# Designing a minibinder for a Clostridium ArpU protein

The target is a phage transcriptional regulator of the ArpU family, from Clostridium.

Target sequence: MKIEKELYRKIKREVENDLKNYPYYLISIETPGLGSAIRPDVIIDKNLSPSDPVGKSIVDIEYKRALVNAVGFVYDRLDKQSKRIIECSYFRDDVSVNEVKDELQIDKNKYYKLKENALYKFAIGIGYC

The site is a mostly helical stretch from Ser57 to Phe73, together with Gly125 to Tyr128. It mixes nonpolar side chains with the charges of Asp60, Glu62 and Arg65.

Starting design, a helical minibinder of 63 residues: PLSPAGRRLLRAALQDPAFASRFSAEQIEQVLRENPDVVAALREDPAETGFWLRLLRALRARQ

The two are predicted to dock like this:
């Protein structure tokens, strides 16, 4: 029972990390030489070479493609409220929880229930359970 | 259709994810490069996504 809760928390953390990485991975596979075009501050980082997309291993490239496809597949099949909650929680950083709750006309309990249910669907869809 | 090496790698990974540690990352990457049709099929097949991501995660962890 303790182990199951710890496993759940670990899986949730991994799912949340993958969702936070999704926008960056999507840019990386769509514009390999210009992967920072949507984020100008990333282009300034000289440690991230925009001229080295060919040097990446096939494993790393295919991982990013597979993750992006899987996240997109699950996301596209979420209801409208769950899509908005996931988008504002992980894919962008300019909308607060309170703003989303007001927009969707839902209370805190409904918000977190929708979010947790969506995270569970992602856990299944990206291969953690 | 899968090459014989690609089929053995995929079967082993399906049965025991730790089995991938018996091969070097270079060996596994070479099999993937030699089998672009298999890679494309795994990338696009929703039924294989869980397996494919688990394999790729295991391989990335060895880098």
């Amino acid at each position: 029972m303790k182990i199951e809760k710890e496993l759940y928390r670990k899986i949730k953390r991994e799912v949340e990390n993958d969702l936070k990485n999704y926008p960056y991975y999507l840019i990386s596979i769509e514009t390999p030489g210009l992967g920072s075009a949507i984020r100008p501050d990333v282009i300034i980082d000289k440690n991230l070479s925009p001229s080295d997309p060919v040097g990446k291993s096939i494993v790393d490239i295919e991982y990013k493609r597979a993750l992006v496809n899987a996240v997109g597949f699950v996301y596209d099949r979420l209801d409208k409220q769950s899509k908005r909650i996931i988008e504002c929680s992980y894919f962008r950083d300019d909308v607060s929880v309170n703003e989303v709750k007001d927009e969707l006309q839902i209370d805190k309990n409904k918000y977190y229930k929708l979010k947790e249910n969506a995270l569970y669907k992602f856990a299944i869809g990206i291969g953690y359970c | 259709p899968l090459s014989p090496a690609g089929r053995r790698l995929l079967r082993a990974a399906l049965q025991d994810p730790a089995f991938a540690s018996r091969f070097s990352a270079e060996q596994i990457e070479q099999v993937l490069r030699e089998n672009p049709d298999v890679v494309a099929a795994l990338r696009e097949d929703p039924a294989e996504t869980g397996f494919w991501l688990r394999l790729l995660r295991a391989l990335r962890a060895r880098q």

All structures and binding effects here come from computation, not measurement.

## Round 1: E44D + T49N

E44D + T49N likely makes the binder neither tighter nor looser than the starting design. Binder position 44 gives up a faint contact with target Asn69, while Asn49 settles against target Ala70, which threonine only grazes. These small changes may offset each other. The starting design stays.

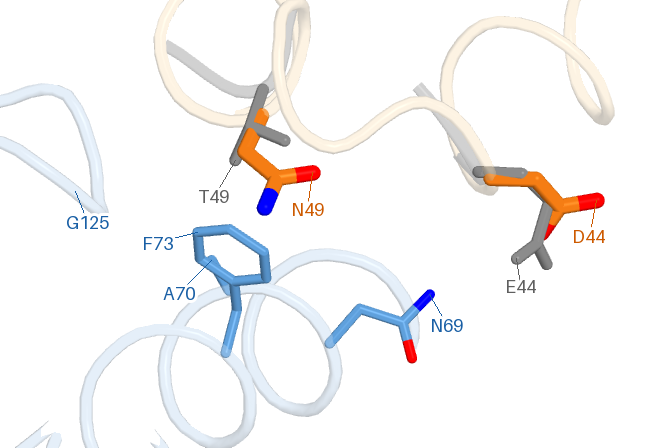
E44D + T49N near target Asn69 and Ala70, with old side chains gray, new ones orange and target residues blue. These views use one predicted model apiece and draw its polar contacts as dashes; the text goes by what most predictions agree on, which may be fewer bonds.

## Round 2: E29R + L53F

With E29R + L53F, predicted affinity falls sharply. In the starting design, binder Glu29 lies against target Ile58 and Val59, and binder Leu53 nestles among target Tyr63, Ala66, Leu67 and Ile126. The variant cannot be placed reliably. Phenylalanine may be too bulky for that patch, though the charge reversal could also contribute.

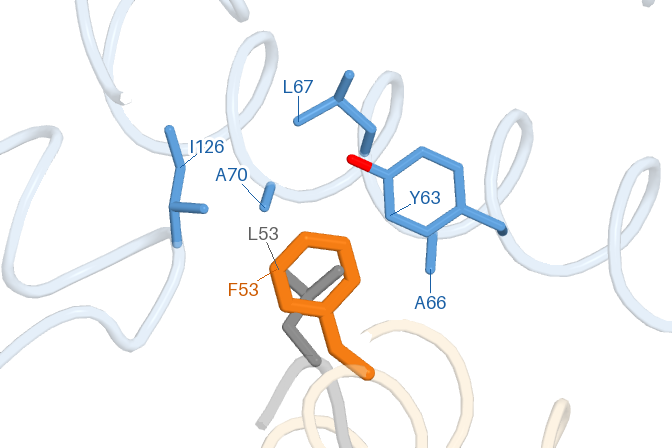
L53F among target Tyr63, Ala66, Leu67 and Ile126.

## Round 3: T49N + W52L

Checked in silico, T49N + W52L looks like a large upgrade. In binder helix 5, Asn49 replaces threonine's glancing contacts by resting on target Ala66 and hydrogen bonding to its backbone. Leu52 gives up tryptophan's contact with target Glu62 and only brushes Ala66.

Binder Arg43 gains contact with target Ala66 and Asn69, while binder Arg57 loses its salt bridge to target Asp18 and its hydrogen bond to target Tyr128. The new amide bond partner and the smaller residue at 52 may together seat the binder more closely, but neither is tested alone. Both mutations carry forward.

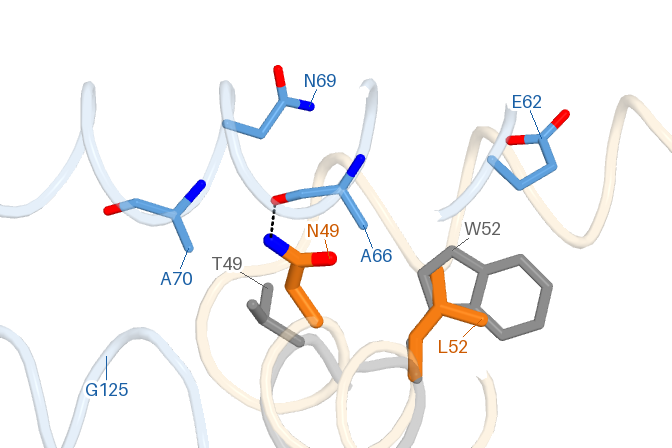
T49N + W52L beside target Glu62, Ala66 and Ala70.

## Round 4: E44D + R57K

E44D + R57K likely gives a much looser binder than the best design so far. Binder Glu44 now hydrogen bonds to target Asn69, which the shorter aspartate hardly reaches. Binder Arg57 bonds to the backbone of target Ile126 and Gly127; lysine instead pairs with target Glu14 and bonds to target Tyr128. Arginine's several hydrogen bond donors may suit that backbone better.

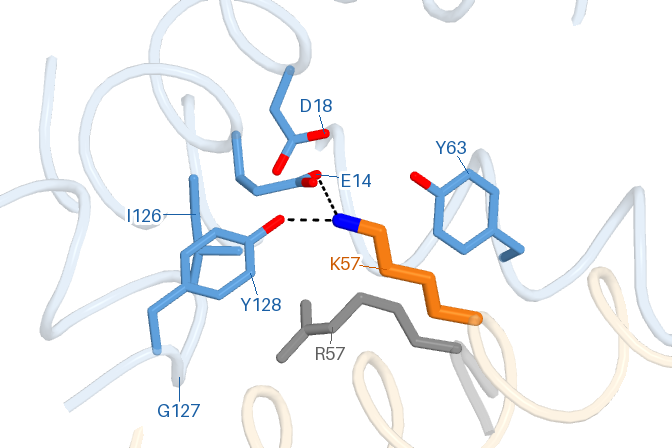
R57K with target Glu14, Ile126, Gly127 and Tyr128.

## Round 5: R43K + N49E

With R43K + N49E, computed affinity drops steeply, leaving no trustworthy binding geometry. Arg43, in binder helix 4, forms a salt bridge with target Glu62 and lies along target Arg65, Ala66 and Asn69. Lysine keeps the charge but may not reproduce that fit, and glutamate at 49 cannot donate a hydrogen bond as asparagine can.

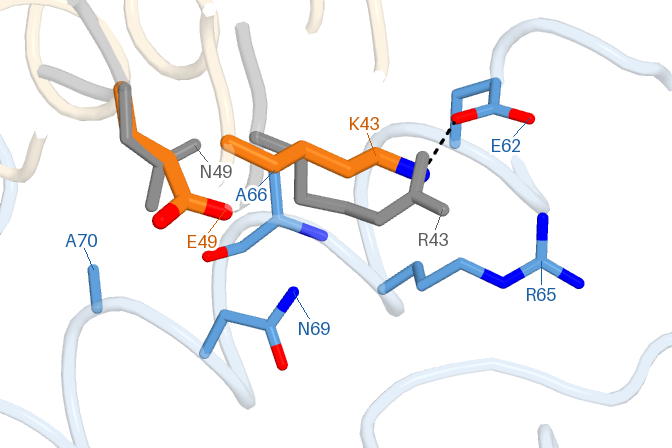
R43K + N49E near target Glu62, Arg65, Ala66 and Asn69.

## Round 6: V39I + R43E

In silico, V39I + R43E looks like a major downgrade. Binder Val39 and Arg43 both meet target Glu62 beforehand; the variant's placement is uncertain. Turning a salt bridge into a pair of acids plausibly causes repulsion, and isoleucine may add crowding.

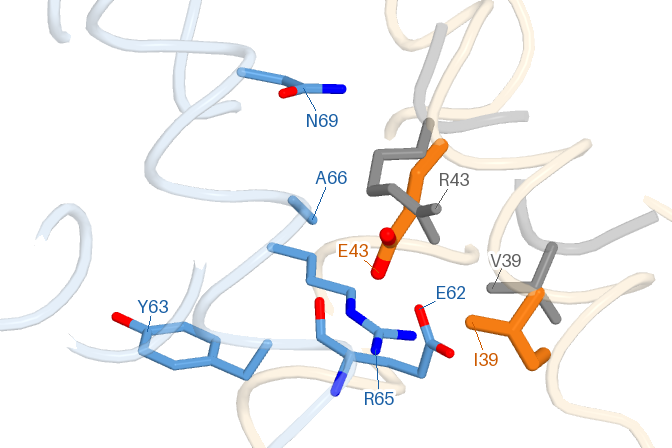
V39I + R43E laid onto the earlier design's pose, near target Glu62 and Arg65.

## Round 7: P46M + R57T

P46M + R57T is predicted to loosen binding greatly. Pro46, in a binder loop, normally rests against target Phe73, and no dependable complex emerges for the variant. Threonine is probably too short for arginine's bonds to the target backbone, while losing proline may make the loop floppier.

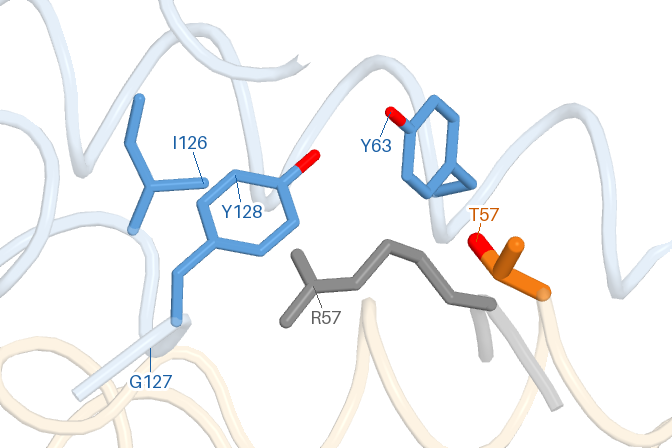
R57T laid onto the earlier design's pose, beside target Tyr63, Ile126, Gly127 and Tyr128.

## Round 8: R43K + L53F

With R43K + L53F, modelled affinity falls a long way, and the binder's position is unresolved. Each mutation has already appeared in a large loss. Together they probably disturb both the fit around target Glu62 and the neighboring nonpolar patch, though their shares are unknown.

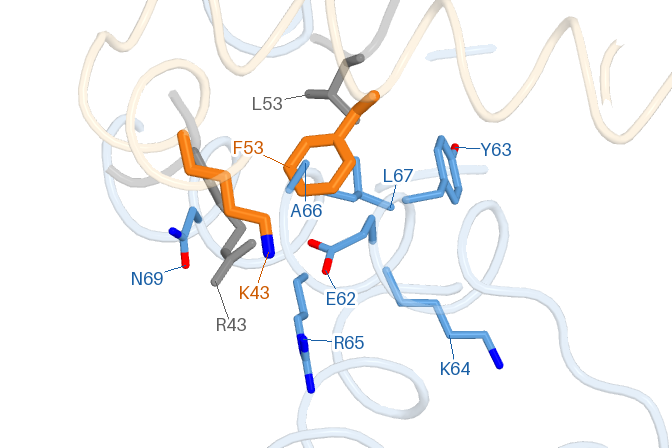
R43K + L53F laid onto the earlier design's pose, along target Glu62, Tyr63, Ala66 and Leu67.

## Round 9: A25V + L32M

Checked computationally, A25V + L32M looks like an upgrade. Both sit in binder helix 3. Leu32 only skims target Val59, whereas methionine reaches target Ile58 and Glu62, perhaps because it is longer and more flexible. Position 25 has no lasting contact in either form here, but an indirect contribution remains possible. Both mutations join the best design so far.

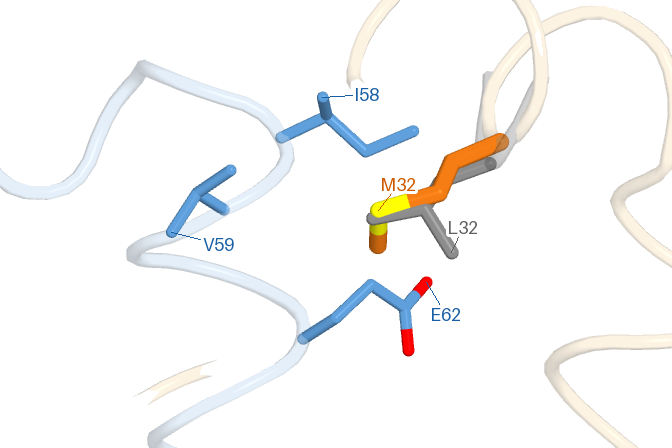
L32M beside target Ile58, Val59 and Glu62.

## Round 10: E44G + P46A

E44G + P46A likely makes the binder much looser. Glycine removes the hydrogen bond to target Asn69, while alanine keeps proline's contact with target Phe73. Both mutations also free the backbone, which may raise the cost of holding this segment in place.

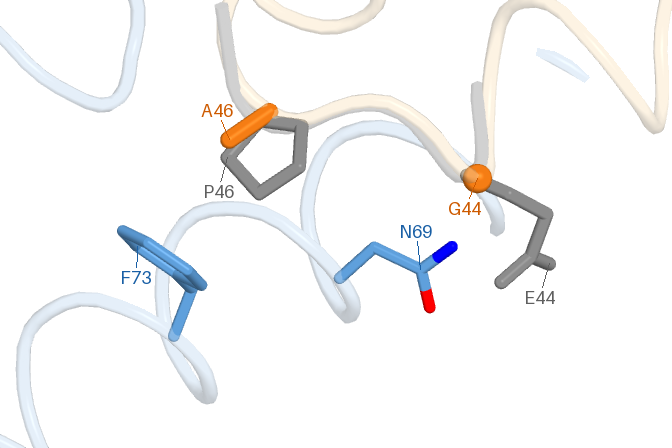
E44G + P46A near target Asn69 and Phe73.

## Round 11: R11E + E48Q

With R11E + E48Q, predicted affinity rises. Neither binder position, 11 in helix 1 or 48 in helix 5, touches the target consistently before or after, so the contacts do not explain the gain. Both mutations are kept.

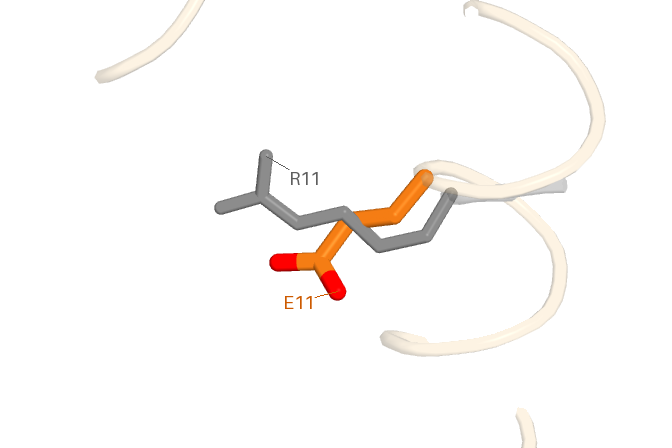
R11E, with no target residue close enough to draw.

## Round 12: V25L + G50N

In silico, V25L + G50N looks like a severe downgrade. Binder position 25 grazes target Val59 with either side chain. Asn50 turns glycine's light touch into hydrogen bonds to the backbone of target Ile124 and Gly125, and binder Arg54 gains backbone bonds nearby. However, target Asn69 loses its packing with binder Arg43 and its bond to binder Glu44. A side chain at 50 may tilt the binder away from that residue.

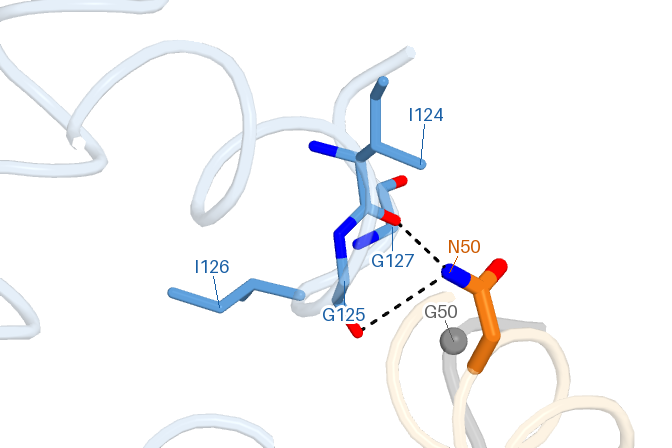
G50N beside target Ile124 through Gly127.

## Round 13: E29Q + R60D

E29Q + R60D is expected to give a far looser binder. Binder Gln29 keeps glutamate's contacts with target Ile58 and Val59. Binder Arg60, however, pairs with target Asp60 and lies against target Val59 and Tyr63. Aspartate loses these contacts and sets acid beside acid, the likelier cause.

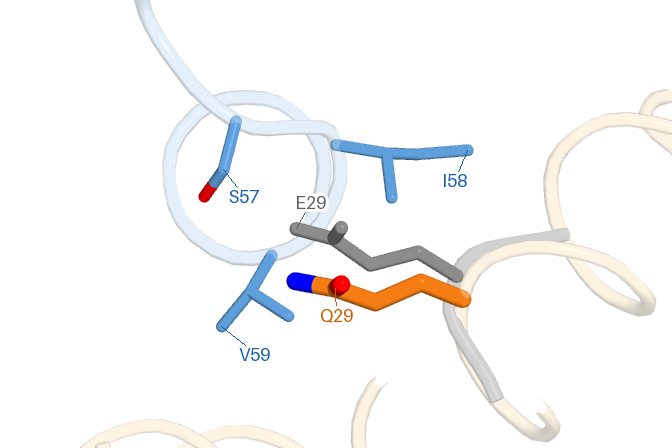
E29Q near target Ser57, Ile58 and Val59.

## Round 14: N49K + L53M

With N49K + L53M, computed affinity falls sharply. Binder Met53 retains leucine's partners. Binder Lys49 abandons target Ala66, bonding instead to target Asn69 and reaching Ala70 and Phe73, while binder Arg43 loses its backbone bond to Asn69. Lysine may disrupt this network, although methionine could also fit less well.

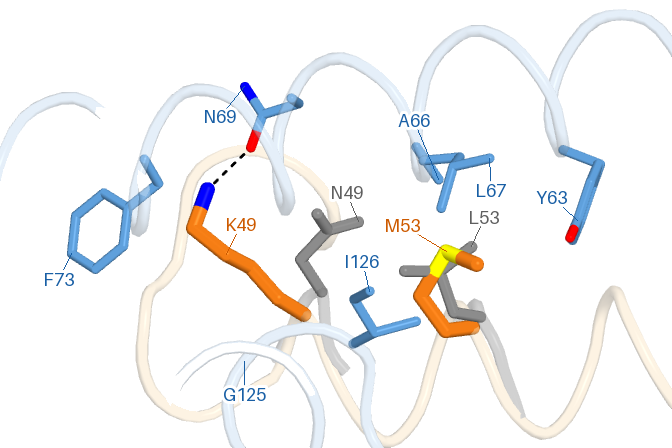
N49K + L53M among target Tyr63, Ala66, Asn69 and Phe73.

## Round 15: N49I + L53F

When modelled, N49I + L53F looks like a large downgrade, with no credible bound arrangement. Isoleucine cannot make asparagine's side-chain bond to target Ala66, and phenylalanine may again overfill leucine's space.

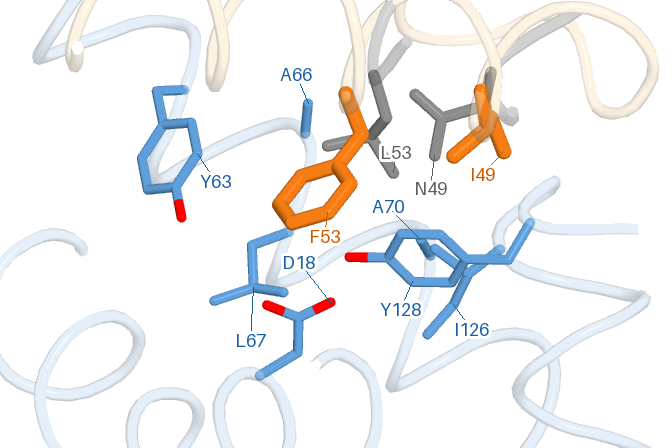
N49I + L53F near target Tyr63, Ala66, Leu67 and Ile126.

## Round 16: V25A + E44D

V25A + E44D likely binds much more loosely than the best design so far. Binder Ala25 loses a marginal contact with target Val59. Binder Asp44 still bonds to target Asn69, but binder Arg43 no longer lies against that residue. These modest changes do not fully explain so large a loss.

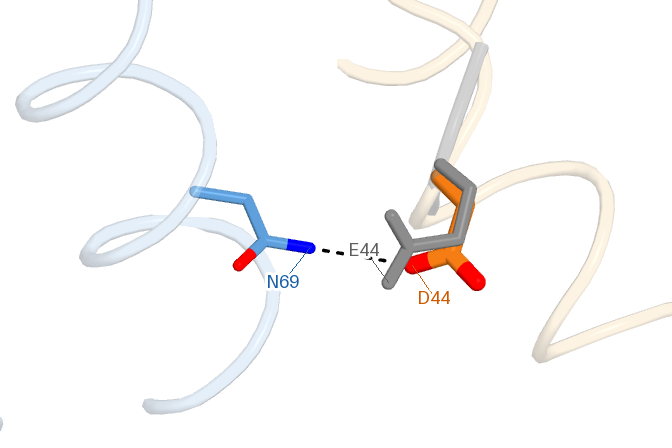
E44D beside target Asn69.

## The resulting design

The overall best comes from round 11 and carries R11E + A25V + L32M + E48Q + T49N + W52L. It is predicted to bind far better than the start, with a confidently modelled interface.

Final sequence: PLSPAGRRLLEAALQDPAFASRFSVEQIEQVMRENPDVVAALREDPAQNGFLLRLLRALRARQ

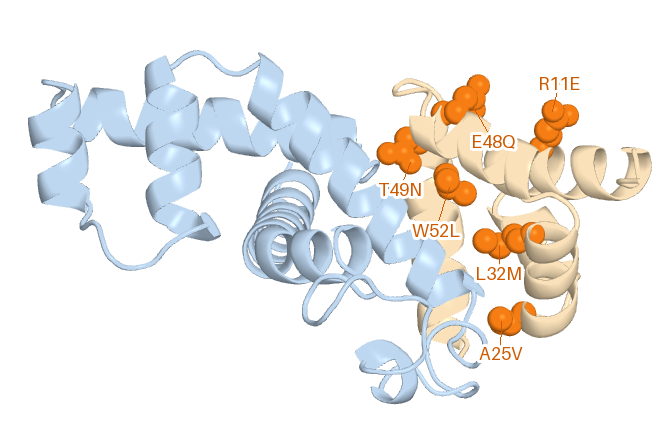
The final complex, with the target pale blue, the binder pale orange and side chains that differ from the start as orange spheres.

## What this target wants

The predictions favor a nonpolar face on binder helix 5, with Leu53 among target Tyr63, Ala66, Leu67 and Ile126, supported by the unvaried binder Leu56 and Leu59. Around it they favor arginines: at 43 for target Glu62, at 60 for target Asp60, and at 57 for the backbone of target Ile126 and Gly127.

Binder Asn49, paired with Leu52, supplies a compact hydrogen bond donor for target Ala66. Binder Glu44 and Pro46 meet target Asn69 and Phe73 at one end of the site, while the flexible binder Met32 covers target Ile58 and Glu62 at the other.

The predictions disfavor variants with acids at binder positions 43 or 60, shorter replacements for the interface arginines, phenylalanine at 53, asparagine in place of Gly50, or a more flexible backbone at 44 and 46. New hydrogen bonds do not appear to pay when they displace existing contacts around target Asn69. Because every mutation is tested in a pair, these single-position preferences remain inferences.